The UspA domain-containing protein from Acidobacteriota poses a problem of mixed chemistry. Its site combines a proline-rich loop, aromatic side chains and charges of both signs, so a binder must cover nonpolar surface while finding partners for the polar groups it shields from water.

Target sequence: MISRVIVGVDFSDASRAALSRASAWAHRLGVPLVVVHVLQPPAPMLPEAQIALPDPAWLQSMEAHAREHLLQWLEPFGEAAVEVKWGSPAEELVGMADKDALLVVAQVGHSRIERLLFGSTAARVVKHAPCDVLVVREGAAS

The starting binder is a helical miniprotein of 71 residues: MTVREMLLMQLEQYGELAEDKLEKLKEAIKEYKKKGSPKTLKDLKNAINDFKYRAFNFKEMAEYVAKALSQ

Computed backbone of the complex, before any changes:
């Protein structure tokens, strides 16, 4: 039995469609909606590069602005839990789910690099999720 | 790929995201000026907020990268 819906949002048009679909499912099922945005760290953590970490204040500012923007996106959909994570979108989304979740992701991203990475996000989520995954096409929100 | 190259690539990605939202904002401005309806006003407000967020991120990443490259 699905006990909650989890949706990944990268603030693209495709993820707005994913959010709309996830909100509709959470409402129909009468379960909580969790909306997640994943921020990519500025640099990979390599032994040679580990000294270049950003100020904690910078990280907190990035998190606060992302949370505020998520809340603005959520305004038309009503009540939802908001989560801002740092890391890889696929890894963070899969890590939040258990077998009783429905994970919702958009099919594609916008730029050539982001389209590859975002498409990679959907593929990795489908491959590794401990639960059912709904992959939303941009036109499907209607 | 070096850390410097990764940071520059990340900065480029942030810039592309901001540019995309700026283009959508320009379109929303044109539609609101043409129609002036409650819907076009809502679309304009959403486009402003989306651009504001991406412009903030781009500015913050640019400042961080400039500092990191100055080492």
């Amino acid at each position: 039995m699905i006990s909650r819906v989890i949706v990944g949002v990268d603030f693209s048009d495709a993820s707005r469609a994913a959010l709309s679909r996830a909100s509709a499912w959470a409402h129909r099922l009468g379960v909580p909606l969790v909306v997640v945005h994943v921020l990519q760290p500025p640099a990979p953590m390599l032994p040679e590069a580990q000294i270049a970490l950003p100020d904690p204040a910078w990280l907190q500012s990035m998190e606060a602005h992302a949370r505020e923007h998520l809340l603005q996106w959520l305004e038309p959909f009503g009540e939802a839990a908001v989560e801002v994570k740092w890391g890889s979108p696929a890894e963070e989304l899969v890590g939040m789910a258990d077998k009783d979740a429905l994970l919702v992701v958009a099919q594609v991203g916008h730029s050539r690099i982001e389209r590859l990475l975002f498409g990679s996000t959907a593929a990795r989520v489908v491959k590794h999720a401990p639960c059912d995954v709904l992959v939303v096409r941009e036109g499907a929100a209607s | 790929m070096t850390v410097r190259e990764m940071l520059l690539m990340q900065l480029e990605q942030y810039g592309e995201l901001a540019e995309d939202k700026l283009e959508k904002l320009k379109e929303a401005i044109k539609e609101y000026k043409k129609k002036g309806s409650p819907k076009t006003l809502k679309d304009l407000k959403n486009a402003i907020n989306d651009f504001k967020y991406r412009a903030f991120n781009f500015k913050e990443m640019a400042e961080y990268v400039a500092k990191a490259l100055s080492q």

All structures and binding outcomes here are computed predictions, not measurements. Each design is made from the reference, the best binder so far, and compared with it.

## Design 1: Positions 16 and 24

Glu16→Lys alters a residue with no lasting target contact, and Lys24→Gln replaces one that forms a salt bridge with target Asp13. Swapped into the reference, the changes impair predicted binding. Lys16 finds no partner and Gln24 only grazes Asp13. The lost ion pair is a plausible cause, though the charge reversal may contribute.

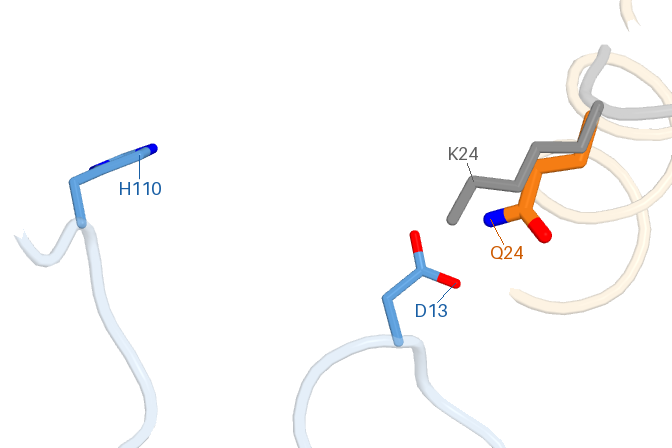
Lys24→Gln near target Asp13 and His110, with the old side chain gray, the new one orange and target residues blue. Here and below, any dashes link polar atoms that lie close in one sampled model; the text counts only contacts that most of the models share.

## Design 2: Positions 24, 54 and 57

Lys24→Ala, Arg54→Ala and Asn57→Asp replace the partners of target Asp13, the Asp10 backbone and Met62, respectively. In this variant, predicted recognition is far poorer than in the reference. No reliable bound arrangement emerges, so contacts cannot explain the result. Removing two positive charges and adding a negative one may be costly near the target's aspartates.

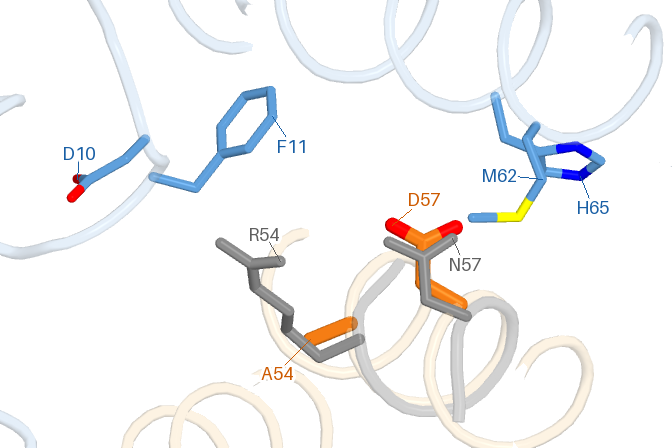
Arg54→Ala and Asn57→Asp with target Asp10, Phe11, Met62 and His65.

## Design 3: Positions 24 and 56

Lys24→Gln returns with Phe56→Tyr, which alters a ring resting on target His65. Versus the reference, this variant is predicted to be the weaker binder. Tyr56 keeps its packing and adds hydrogen bonds to target Ser61 and His65, but the Asp13 salt bridge is again lost. Suspicion falls on Gln24, although it is never tested alone.

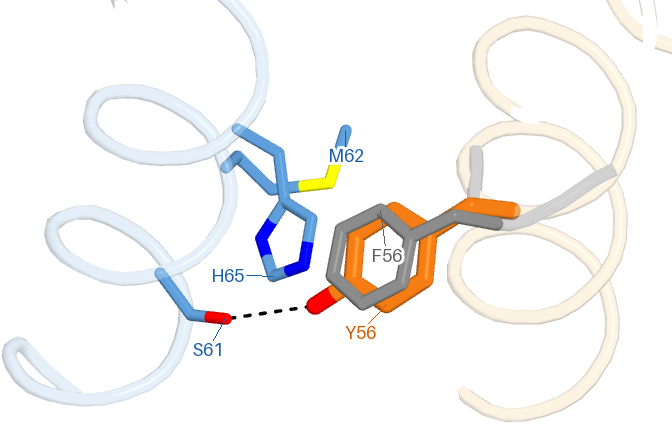
Phe56→Tyr with target Ser61, Met62 and His65.

## Design 4: Positions 10, 53 and 61

Gln10→Glu and Met61→Phe alter residues lying against target Pro42, and Gln10 also hydrogen-bonds to the Pro41 backbone. Tyr53→Trp enlarges a ring seated among target Phe11, His65, Ala66 and His69. Together, the changes severely impair modelled binding.

Both new rings keep their packing, and Trp53 also reaches target Leu39. Glu10, however, cannot donate the amide's hydrogen bond, and bonds to target Phe11, Ala52 and Trp58 vanish elsewhere. The added bulk may shift the whole binder.

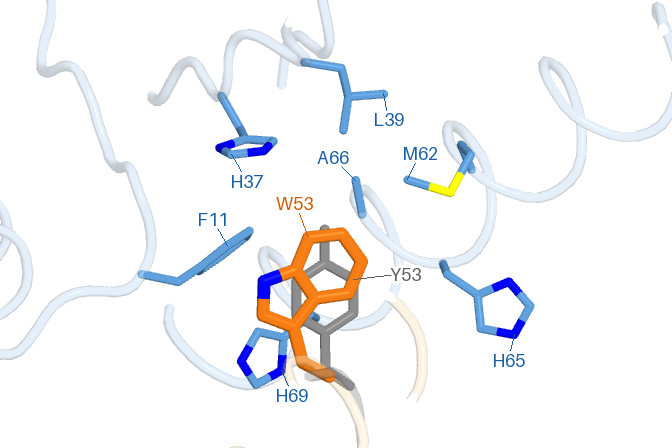
Tyr53→Trp among target Phe11, Leu39, His65, Ala66 and His69.

## Design 5: Position 60

Glu60→Met replaces an acid that hydrogen-bonds to target Trp58 and lies against both it and Met62. Predicted recognition improves over the reference. Met60 gives up the side-chain hydrogen bond but keeps the packing and the bond from its own backbone. It probably covers this nonpolar patch without the cost of dehydrating a carboxylate. This design becomes the reference.

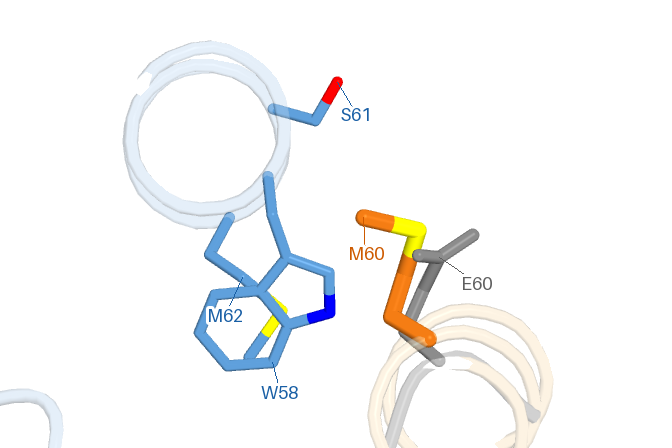
Glu60→Met with target Trp58, Ser61 and Met62.

## Design 6: Positions 7, 10 and 50

Leu7→Ile alters a contact with target Ala43, and Gln10→Asn shortens an amide bonded to the Pro41 and Ala43 backbone. Asp50→Glu lengthens the partner of target Arg16, His69 and Trp73. This variant is expected to bind more weakly than the reference.

Ile7 adds target Ile51, and Asn10 bonds to target Gln40, Pro41 and Pro42. Glu50 loses the Arg16 salt bridge and the Trp73 hydrogen bond, which suggests that this network needs the proper reach as well as charge.

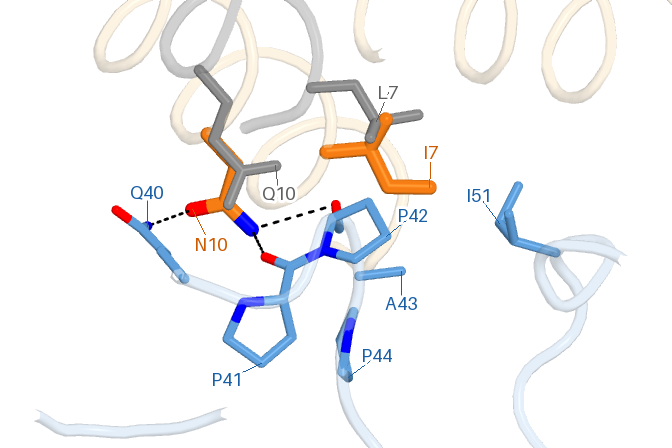
Gln10→Asn and Leu7→Ile beside target Gln40 to Pro44 and Ile51.

## Design 7: Positions 3, 17 and 49

Val3→Ala trims a contact with target Pro44 and Ile51, while Leu17→Gln and Asn49→Trp alter neighbors of target His110 and Gln72, respectively. Placed in the reference, the changes weaken predicted binding. Ala3 moves to target Leu46 and Ala49, Gln17 stays on His110, and Trp49 adds target Glu68. Reduced nonpolar surface on the binder's first helix may be responsible.

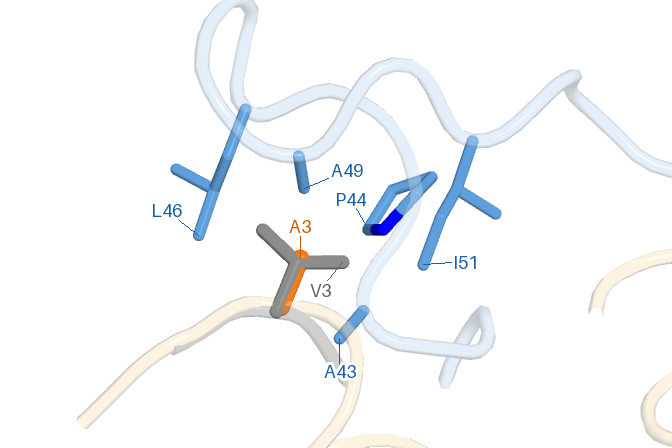
Val3→Ala with target Pro44, Leu46, Ala49 and Ile51.

## Design 8: Position 20

Asp20→Tyr replaces a residue with no persistent target contact. Computed recognition is about equal to that of the reference. Tyr20 hydrogen-bonds to target Asp13, perhaps merely replacing a bond to water. The change is not kept at this stage.

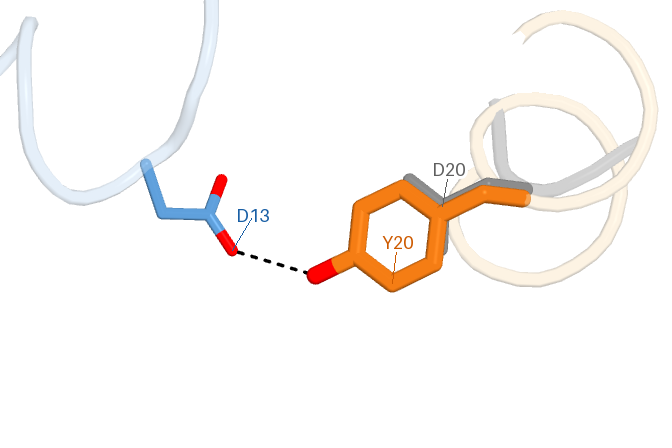
Asp20→Tyr beside target Asp13.

## Design 9: Positions 42, 56 and 64

Lys42→Ile alters a residue skimming target Pro76, and Phe56→Ser removes a ring from target Ser61 and His65. Tyr64→Ile removes another that covers target Pro42, Pro54 and Trp58 and bonds to the Ala52 backbone. Versus the reference, this variant is the weaker binder in prediction. Ile42 has no stable contact, Ser56 trades packing for a hydrogen bond to His65, and Ile64 loses Pro42 and Ala52. Thinner coverage is the likely cost.

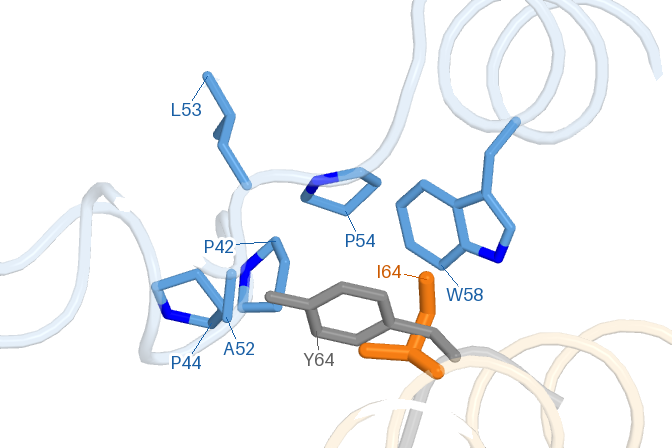
Tyr64→Ile with target Pro42, Ala52, Pro54 and Trp58.

## Design 10: Positions 6 and 61

Met6→Gln alters a contact with target Ala43, and Met61→Tyr replaces a residue now only brushing target Pro42 and Trp58. Swapped into the reference, the pair boosts predicted binding.

Gln6 scarcely reaches Ala43, whereas Tyr61 settles against target Pro42, Trp58 and Met62 and hydrogen-bonds to the Gln40 backbone. A ring that fills space and anchors its hydroxyl seems the likelier contributor, but neither change is isolated. Both enter the reference.

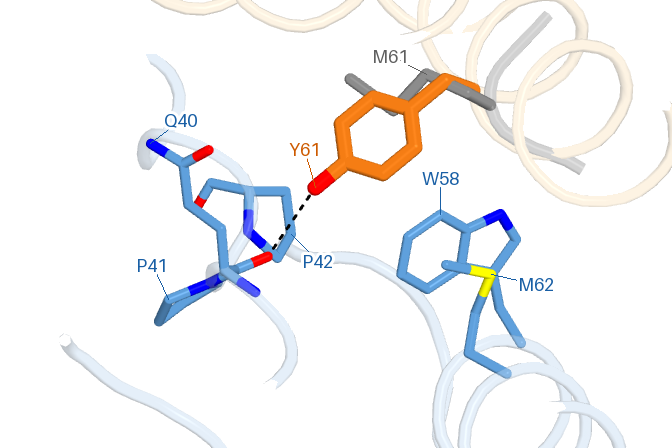
Met61→Tyr with target Gln40, Pro42, Trp58 and Met62.

## Design 11: Positions 19 and 50

Glu19→Ile alters a residue without a regular partner, and Asp50→His replaces the acid held by target Arg16, His69 and Trp73. Modelled recognition is poorer than in the reference. Ile19 remains unengaged, and His50 retains only His69. A largely neutral ring is presumably a poor substitute for a carboxylate facing arginine.

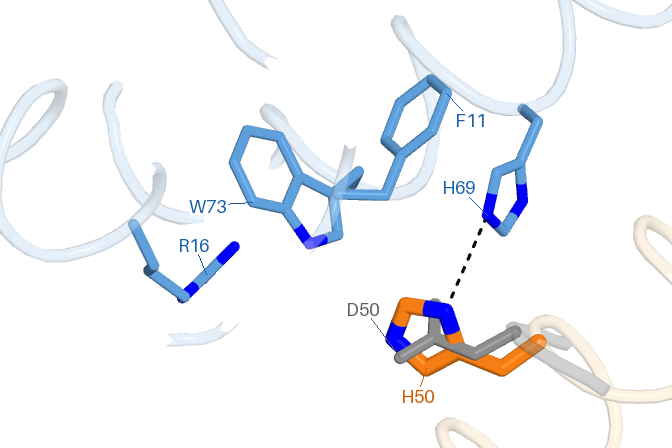
Asp50→His with target Arg16, His69 and Trp73.

## Design 12: Positions 6 and 54

Gln6→Leu alters a marginal contact with target Ala43, and Arg54→Lys replaces the donor to the target's Asp10 backbone. This variant is predicted to bind less well than the reference. Leu6 and Leu7 now rest on Ala43, but Lys54 loses the hydrogen bond. Since the charge is unchanged, arginine's reach and geometry may be what matter.

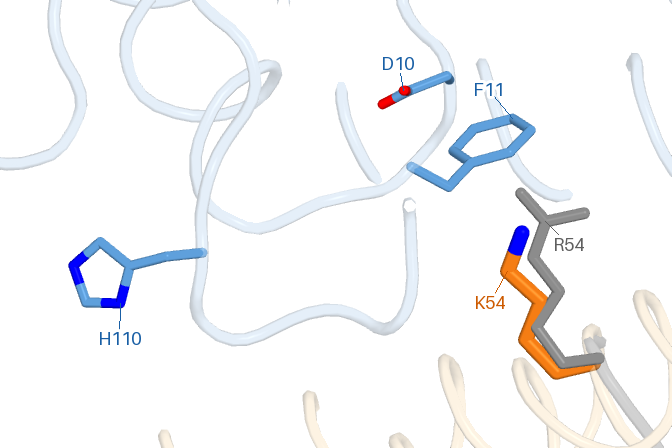
Arg54→Lys with target Asp10, Phe11 and His110.

## Design 13: Position 57

Asn57→Glu adds charge to a residue in slight contact with target Met62. The change leaves predicted binding essentially unaltered and is not retained. Glu57 is just as loosely engaged, which suggests that this position contributes little.

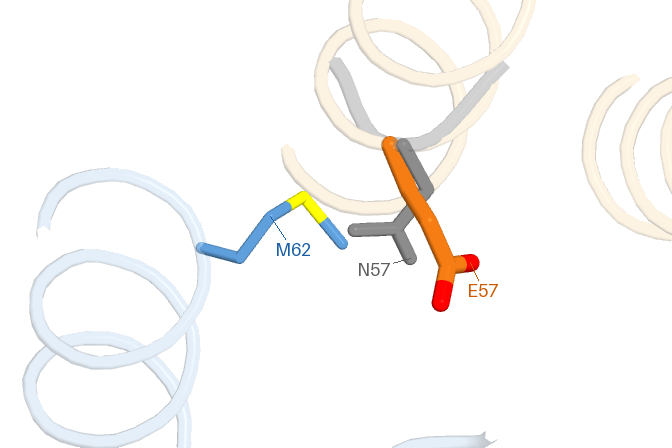
Asn57→Glu beside target Met62.

## Design 14: Positions 16 and 21

Glu16→Gly removes an unpartnered side chain, and Lys21→Arg replaces a donor to the target's Phe11 backbone. Predicted recognition roughly matches that of the reference. Gly16 makes no lasting contact, while Arg21 exchanges the backbone bond for a salt bridge with target Asp13, possibly an even trade. The reference stands.

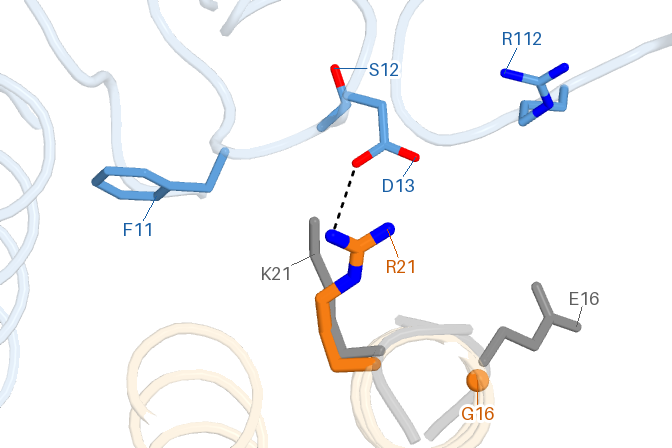
Lys21→Arg and Glu16→Gly with target Phe11, Asp13 and Arg112.

## Design 15: Positions 6, 56 and 61

Gln6→Val alters the loose neighbor of target Ala43, and Phe56→Val removes the ring over target Ser61, Met62 and His65. Tyr61→Phe deletes the hydroxyl bonded to target Gln40. Versus the reference, this variant is expected to be the weaker binder. Val6 meets Ala43, but Val56 keeps only His65, and Phe61 loses Gln40 and Met62. Either loss could outweigh the packing gained on the first helix.

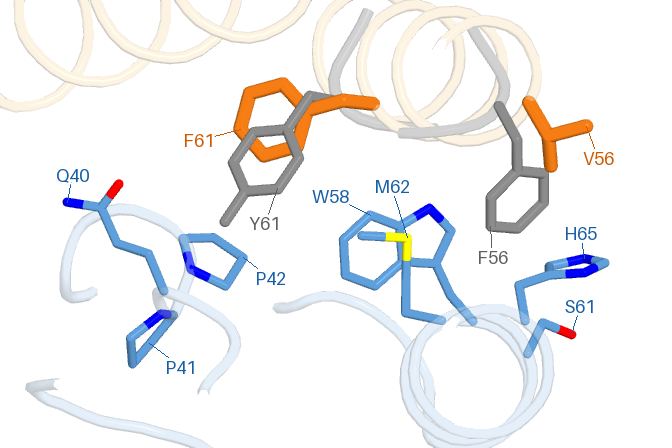
Tyr61→Phe and Phe56→Val with target Gln40, Pro42, Trp58, Met62 and His65.

## Design 16: Positions 20, 30 and 64

Asp20→Tyr and Lys30→Arg alter residues lacking stable contacts. Tyr64→Leu replaces a ring that covers target Pro42, Leu53, Pro54 and Trp58 and bonds to the Ala52 backbone. Introduced together, the changes strengthen predicted binding, and all three enter the reference.

Leu64 keeps Pro42, Pro54 and Trp58, and Arg30 stays free. Tyr20 bonds to target Asp13, which Lys24 releases, and now also lies against target Ser111, Ile113 and Glu114. Nearby binder residues gain packing on target Ile113 and Leu117. This wider footprint may explain the gain, but Asp20→Tyr alone made little difference earlier, so any benefit seems to depend on context.

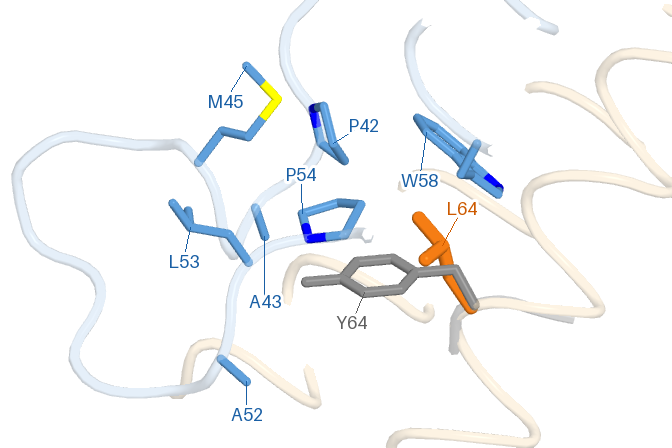
Tyr64→Leu with target Pro42, Ala52, Leu53, Pro54 and Trp58.

## Design 17: Positions 7, 21 and 64

Leu7→Glu puts charge against target Pro44, and Lys21→Gln neutralizes a residue now linking target Phe11, Asp13 and Glu114. Leu64→Ile reshapes the contact with target Pro42, Pro54 and Trp58. Predicted recognition is far poorer than in the reference. The binder cannot be placed reliably, leaving no contacts to interpret. Lost ion pairs and disrupted nonpolar packing could both contribute.

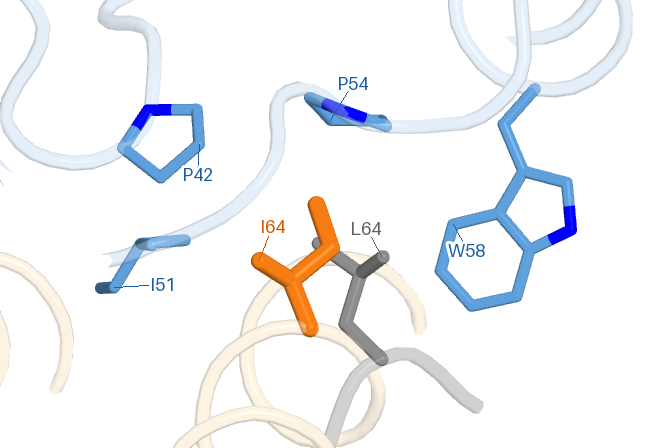
Leu64→Ile with target Pro42, Ile51, Pro54 and Trp58.

## What the predictions favor

Design 16 is the best overall and is predicted to bind far better than the starting binder. It carries Met6→Gln, Asp20→Tyr, Lys30→Arg, Glu60→Met, Met61→Tyr and Tyr64→Leu.

Final sequence: MTVREQLLMQLEQYGELAEYKLEKLKEAIREYKKKGSPKTLKDLKNAINDFKYRAFNFKMYAELVAKALSQ

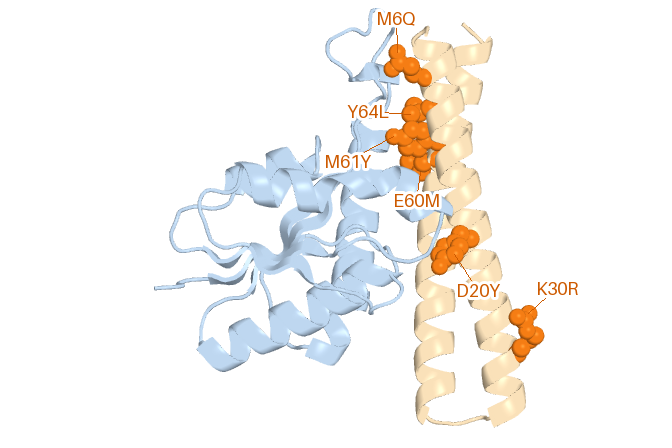
The final complex, with the target pale blue, the binder pale orange and side chains that differ from the start as orange spheres.

Around target Pro42, Trp58 and Met62, the predictions favor uncharged, well-fitted side chains: methionine at binder position 60, tyrosine at 61 and leucine at 64. Binder Tyr53 and Phe56 supply aromatic cover around target His65. On the first helix, Val3 and Leu7 meet the proline-rich loop, while Leu17 and Tyr20 cover target Ile113.

The favored polar groups combine suitable chemistry with suitable length. Binder Gln10 and Arg54 donate hydrogen bonds to the target backbone, Asp50 pairs with target Arg16, and a positive residue at 21 faces target Asp13.

Most changes were tested in groups, so the cautions are provisional. The predictions argue against resizing or neutralizing the polar anchors at 10, 50 and 54, removing the charge at 21, enlarging Tyr53, shrinking Phe56, or placing isoleucine at 64 or an acid at 7. The clearest single preference is for nonpolar methionine over glutamate against target Trp58 and Met62, even at the price of a hydrogen bond.